Engineer: The target is a META domain-containing protein from Cytophagales, possibly just one domain of it.

Target sequence: MKRLFVPIIIAFLACCKPTAKTASVAHLENTYWKLSEMNGMPVITPADAKEVHIVLASADGEKQLRGFGGCNGLGGSYTLTGDKIKFTTISTKMFCESRMDVENFLTKVLTEADHYKITGETLELYEGGTFLAKFESVYLH

Starting minibinder, 64 residues: GMNRYEVYDPNFGEYFVVIMDATKEEFDEMIEAHYDENGGEFKDADDFLEKLIKTIEKWKKRKA

Predicted complex (target, then binder):
Amino acid sequence: MKRLFVPIIIAFLACCKPTAKTASVAHLENTYWKLSEMNGMPVITPADAKEVHIVLASADGEKQLRGFGGCNGLGGSYTLTGDKIKFTTISTKMFCESRMDVENFLTKVLTEADHYKITGETLELYEGGTFLAKFESVYLH
Amino acid sequence: GMNRYEVYDPNFGEYFVVIMDATKEEFDEMIEAHYDENGGEFKDADDFLEKLIKTIEKWKKRKA
């Protein structure tokens, strides 16, 4: 008699991409590295505040550290041999009430770091075998 | 080891904090070269910072 099949519209539209593992491994250099965690807690960027980040800017044989520590702009240089890294940091000497904790943390991390590891889009800095900090790549285009 | 140095730029009345793997003697030599190479002339604080970064990078290459 009457058998109405509800047509099953197979809507793979939102999930039909095998998110082909085009996941690129981020390059250490010339990547915007946002600080993602501090002491096991997410780093929150307040509305209208500048993100805490670093860039290891490599160009024309120069290896320059650039970034923002939360309160002060950050500059400097780095050396790189395989997975070994050391930073020189330069910053202005401003105090701000709201973000000195994250700035002191980042400064300590950059002072102590001697190795890095990249997994996908995550950068980790280490002192020997001791984890110091985690950054996430951000592509600005 | 990693040491913390303060640099005063009288042209702009600003302090910069430099943290680097250098002895005091090495740092003083480097910062003296920074001023000598630039004739003590900087347009603003950003110019001072950019030139200081280049001086440090050159110093590290010579020590490598």

Where does the binder sit?

Analyst: Its second strand pairs with the target strand around Thr89 to Thr92, which leads into a loop at Lys93. Its second helix covers target Ile90, Gly75 and Gly76. Every structure and binding effect here comes from computation, not experiment.

Engineer: What does E6G do? Binder Glu6, in the first strand, forms a salt bridge with target Lys93.

Analyst: Computed binding goes down sharply from the start, and the mutant cannot be placed reliably. Glycine removes the charge pairing and probably loosens the strand.

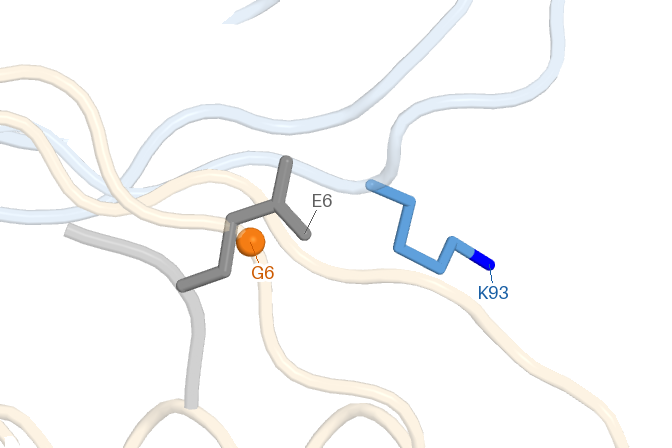
E6G beside target Lys93, with the old side chain gray, the new one orange and target residues blue. Throughout, dashed lines are the polar contacts of just the one model drawn; the text follows the consensus of the predictions, so the two can differ.

Engineer: And Y15T? Binder Tyr15, in the second strand, rests against target Lys93.

Analyst: Predicted binding is stronger, making this the running best. Thr15 keeps the contact and adds a backbone hydrogen bond to Lys93. Threonine favors extended backbones, which may help lengthen the strand pairing.

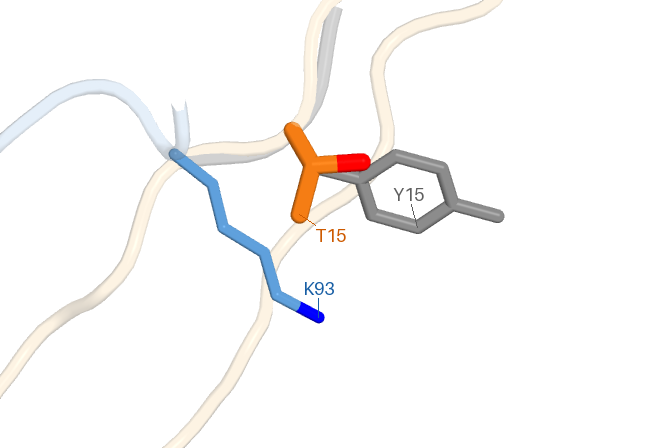
Y15T beside target Lys93.

Engineer: V17W changes a second-strand valine that touches target Lys93 and shares a backbone hydrogen bond with target Ser91.

Analyst: It comes out far behind in the prediction. Trp17 keeps both interactions, but binder Glu6 no longer lies against Lys93, and binder Arg4 is no longer near it. The bulky ring probably disturbs that cluster.

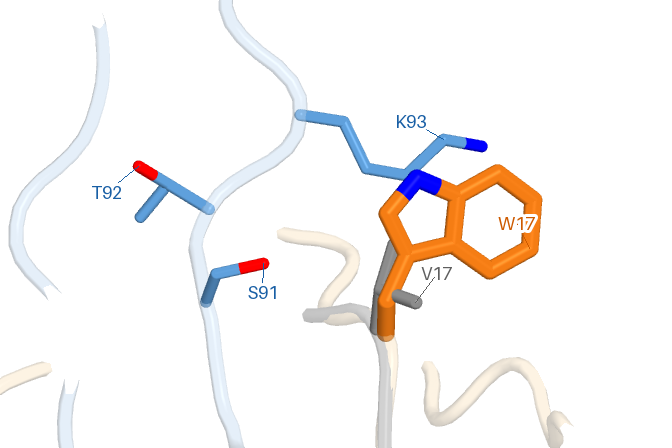
V17W with target Ser91, Thr92 and Lys93.

Engineer: What about I53A, in the second helix? The isoleucine meets target Gln64, Gly75 and Gly76.

Analyst: Computed binding goes up, and the substitution is kept. Ala53 touches only Gly76, while binder Leu49 reaches target Ser91 and binder Glu57 reaches target Lys63. A small side chain likely lets the helix settle against this flat glycine patch.

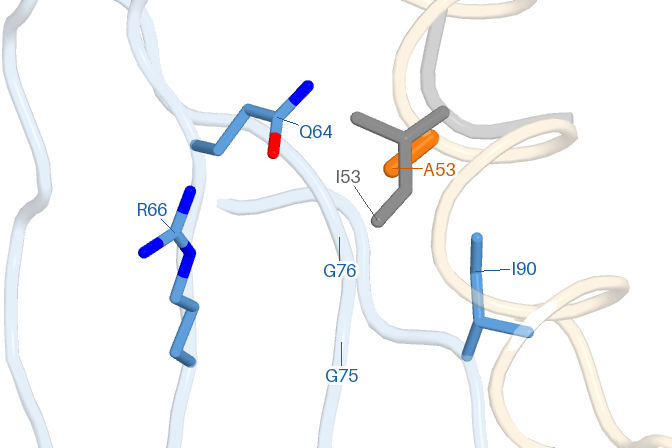
I53A with target Gln64, Gly75, Gly76 and Ile90.

Engineer: E6L/F16N replaces the salt-bridge partner of target Lys93 and a second-strand phenylalanine touching target Thr92.

Analyst: Predicted binding is much weaker than for the running best, with no dependable bound arrangement. Losing the salt bridge would fit the E6G result, but the two substitutions' effects cannot be separated here.

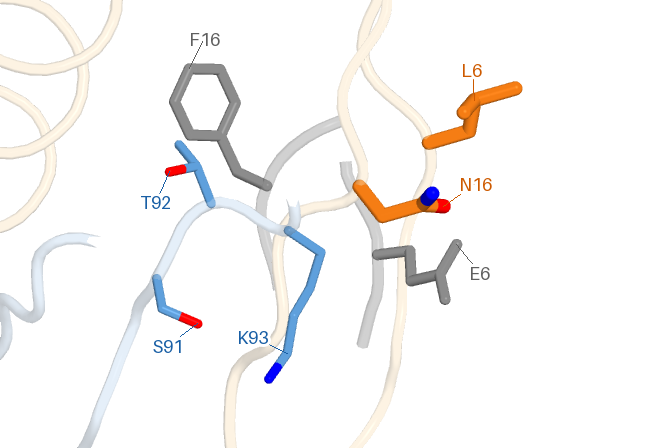
E6L/F16N with target Ser91, Thr92 and Lys93.

Engineer: How does A53E fare, given that the alanine sits on target Gly76?

Analyst: It is a far poorer predicted binder. Glu53 touches target Gly75, Gly76 and Ile90 and hydrogen-bonds to the Gly76 backbone, but the neighboring contacts gained with alanine disappear. A larger, charged group probably fits poorly in this tight space.

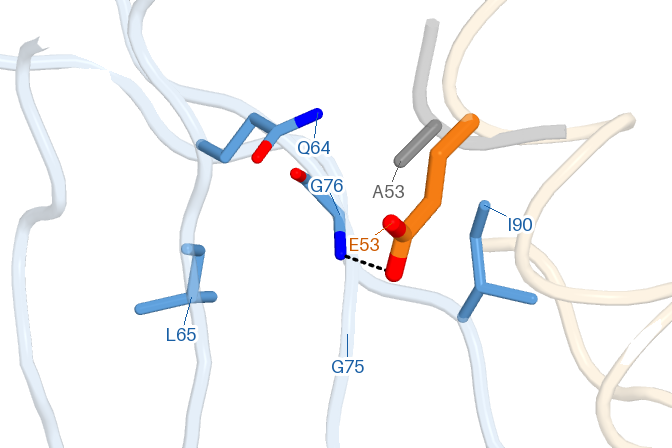
A53E with target Gly75, Gly76 and Ile90.

Engineer: E57K reverses a charge on the second helix. Binder Glu57 touches target Glu62 and Lys63, hydrogen-bonding to the latter's backbone.

Analyst: Computed binding drops steeply. Lys57 makes a salt bridge with Glu62 and bonds to the backbone of target Gly61 instead. Those contacts look favorable and do not explain the drop.

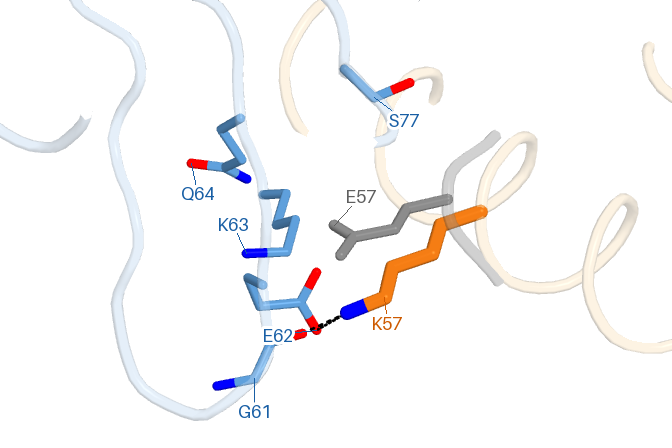
E57K with target Gly61, Glu62 and Lys63.

Engineer: And L49M? That second-helix leucine lies against target Ile90 and Ser91.

Analyst: This mutant comes out far ahead in the prediction and becomes the running best. Met49 has the same partners, while binder Ile56 loses contact with Ile90. The flexible, unbranched chain may fit the surface better, though the contacts alone do not show why.

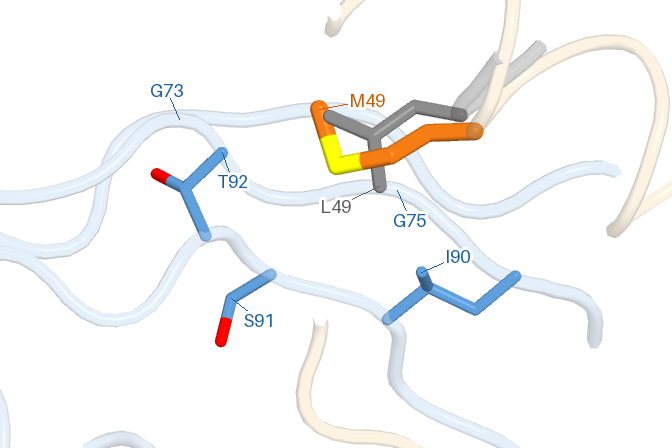
L49M with target Gly73, Gly75, Ile90 and Ser91.

Engineer: E14V alters a second-strand glutamate that only grazes target Thr92.

Analyst: Predicted binding is essentially unchanged, so Glu14 stays. Val14 makes fuller contact with Thr92, which apparently adds little.

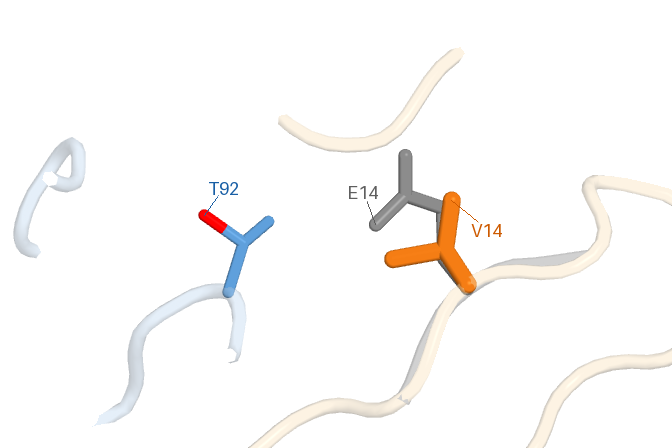
E14V beside target Thr92.

Engineer: What of F16Y, where the phenylalanine also meets target Thr92?

Analyst: The prediction is about level, and Phe16 stays. Tyrosine keeps the contact, and binder Glu14 now rests on Thr92 too. Either aromatic ring seems to serve.

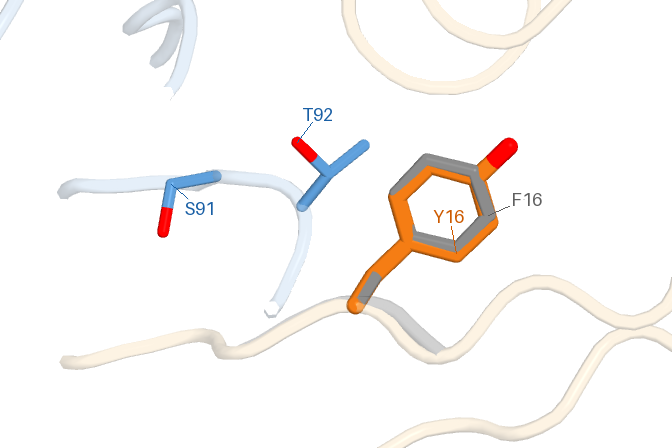
F16Y with target Ser91 and Thr92.

Engineer: What does E57K do with Met49 in place? Binder Glu57 still touches target Glu62 and bonds to the target's Lys63 backbone.

Analyst: Predicted binding is weaker. Lys57 again pairs with Glu62 and bonds to target Gly61, but binder Lys54 loses its Glu62 contact and binder Lys61 its bond to Gly61. The new lysine may compete with these neighbors.

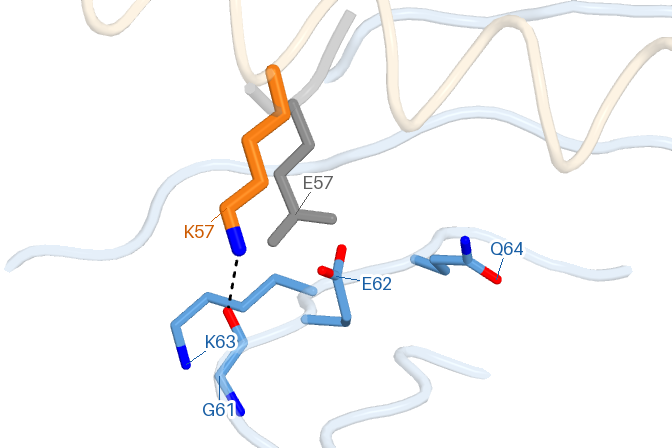
E57K with target Gly61, Glu62, Lys63 and Gln64.

Engineer: T15K replaces the threonine that touches target Lys93 and pairs with its backbone.

Analyst: Computed binding goes down. Lys15 preserves both interactions but brings a positive charge close to Lys93, so repulsion is the likely cost.

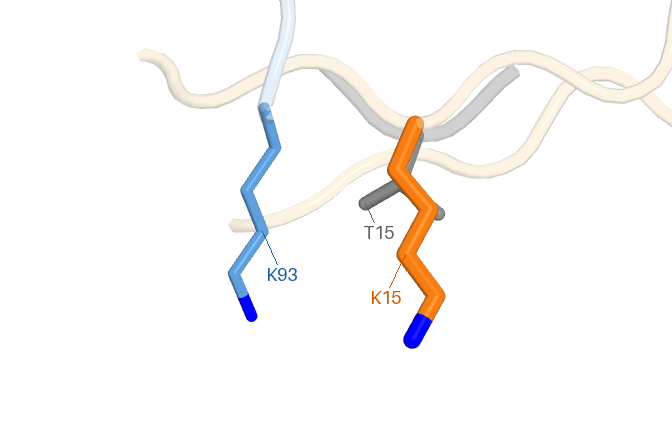
T15K beside target Lys93.

Engineer: And F12L/M20V? Binder Phe12, in a loop, has no consistent target contact, while Met20, in the second strand, touches target Thr88.

Analyst: The mutant is a better predicted binder, and both substitutions carry forward. Leu12 also lacks a steady partner, and Val20 still touches Thr88. Binder Glu57 loses its Glu62 contact and Lys63 bond on the target, and binder Lys60 its bond to Thr88. Valine may suit the strand, but the contacts do not explain the gain, and neither substitution can be credited alone.

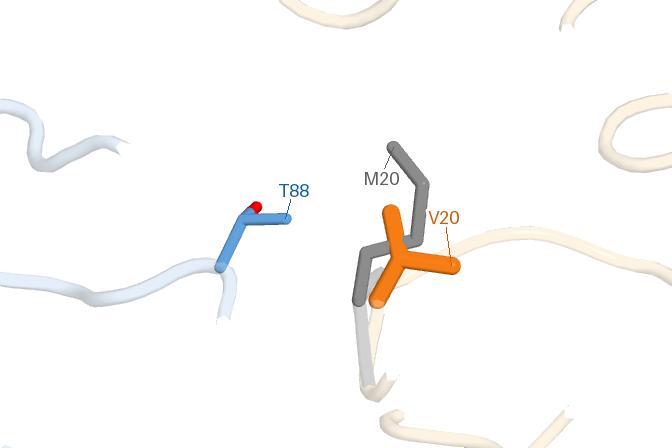
M20V beside target Thr88.

Engineer: M49S/I56G changes two second-helix residues: Met49, against target Ile90 and Ser91, and Ile56, against target Thr88.

Analyst: It falls far behind the running best in the prediction, and its placement on the target is uncertain. Together the substitutions remove much nonpolar surface, and glycine may also destabilize the helix.

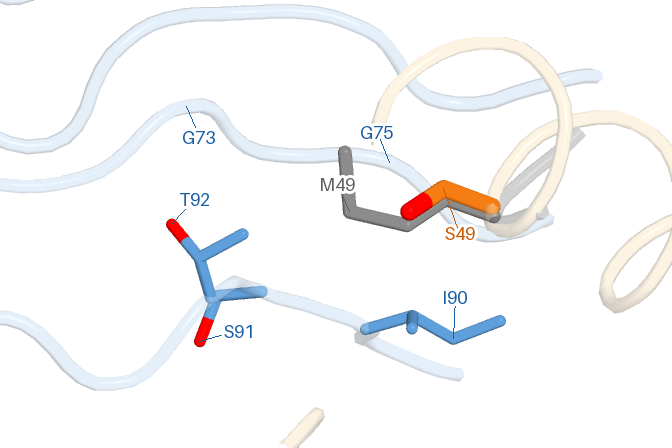
M49S laid onto the earlier design's pose, with target Gly73, Gly75, Ile90 and Ser91.

Engineer: How about V17A/M49Y? Binder Val17 pairs with target Ser91 and touches target Lys93, while Met49 covers target Ile90 and Ser91.

Analyst: Predicted binding is much weaker. Ala17 keeps the backbone bond but loses Lys93. Tyr49 keeps Ile90 and trades Ser91 for target Gly73, Leu74 and Gly75, while binder Met2 leaves target Thr111. A gap at 17, crowding at 49, or both could be responsible.

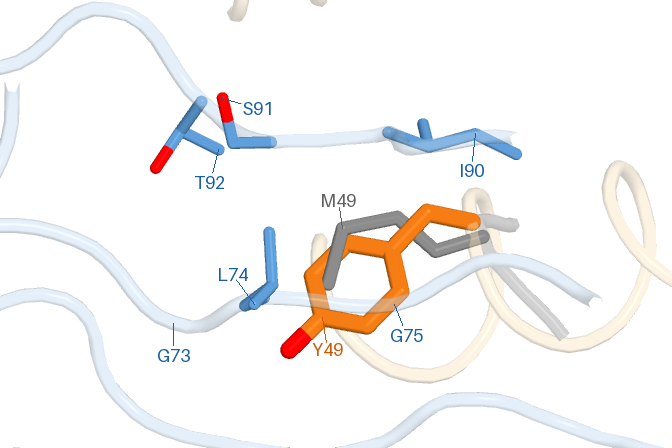
M49Y with target Gly73, Leu74, Gly75 and Ile90.

Engineer: E50Y replaces a second-helix glutamate that has a backbone hydrogen bond to target Gln64.

Analyst: Computed binding goes down. Tyr50 touches target Glu62, Lys63, Gln64 and Ser77, and the helix gains other contacts, but binder Met2 loses target Lys86 and Thr111. The ring may tilt the binder, gaining on one side at the other's expense.

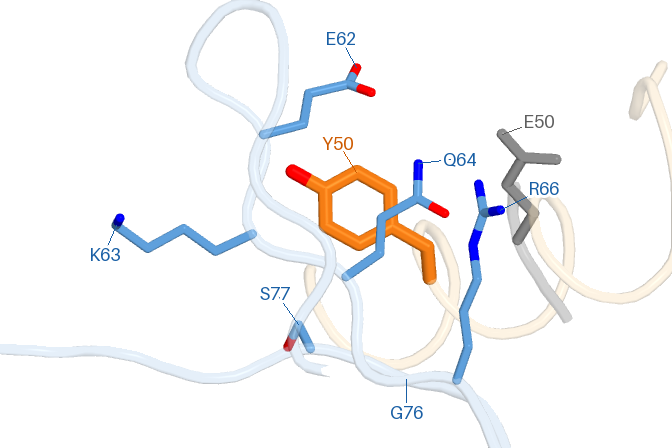
E50Y with target Glu62, Lys63, Gln64 and Ser77.

Engineer: Which design ranks highest overall?

Analyst: F12L/Y15T/M20V/L49M/I53A, with far stronger predicted binding than the start and a confidently modelled interface.

Its sequence: GMNRYEVYDPNLGETFVVIVDATKEEFDEMIEAHYDENGGEFKDADDFMEKLAKTIEKWKKRKA

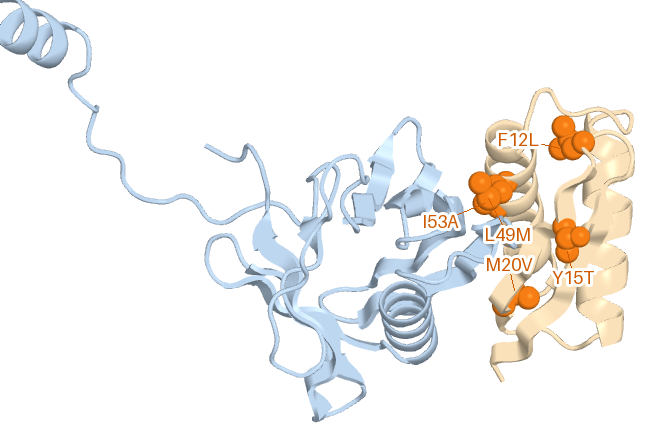
The whole final complex, with the target pale blue, the binder pale orange and side chains that differ from the start as orange spheres.

Engineer: What does this target want from a binder?

Analyst: The predictions favor a strand whose positions 15, 17 and 19 pair with the backbone of target Lys93, Ser91 and Thr89. Around Lys93, they prefer glutamate at binder position 6, threonine at 15 and valine at 17. Target Ile90 takes a nonpolar cover from binder Phe16, Val18, Met49 and Leu52, with methionine well ahead of leucine at 49 and tyrosine tolerated at 16. Small Ala53 suits the target's glycine patch, and binder Val20 and Ile56 cover target Thr88.

The predictions disfavor removing the acid at binder position 6, placing lysine at 15 or 57, adding bulk at 17, 50 or 53, and stripping the side chains at 49 and 56 together. They reward a close fit of both strand and helix more than extra contacts at any one residue.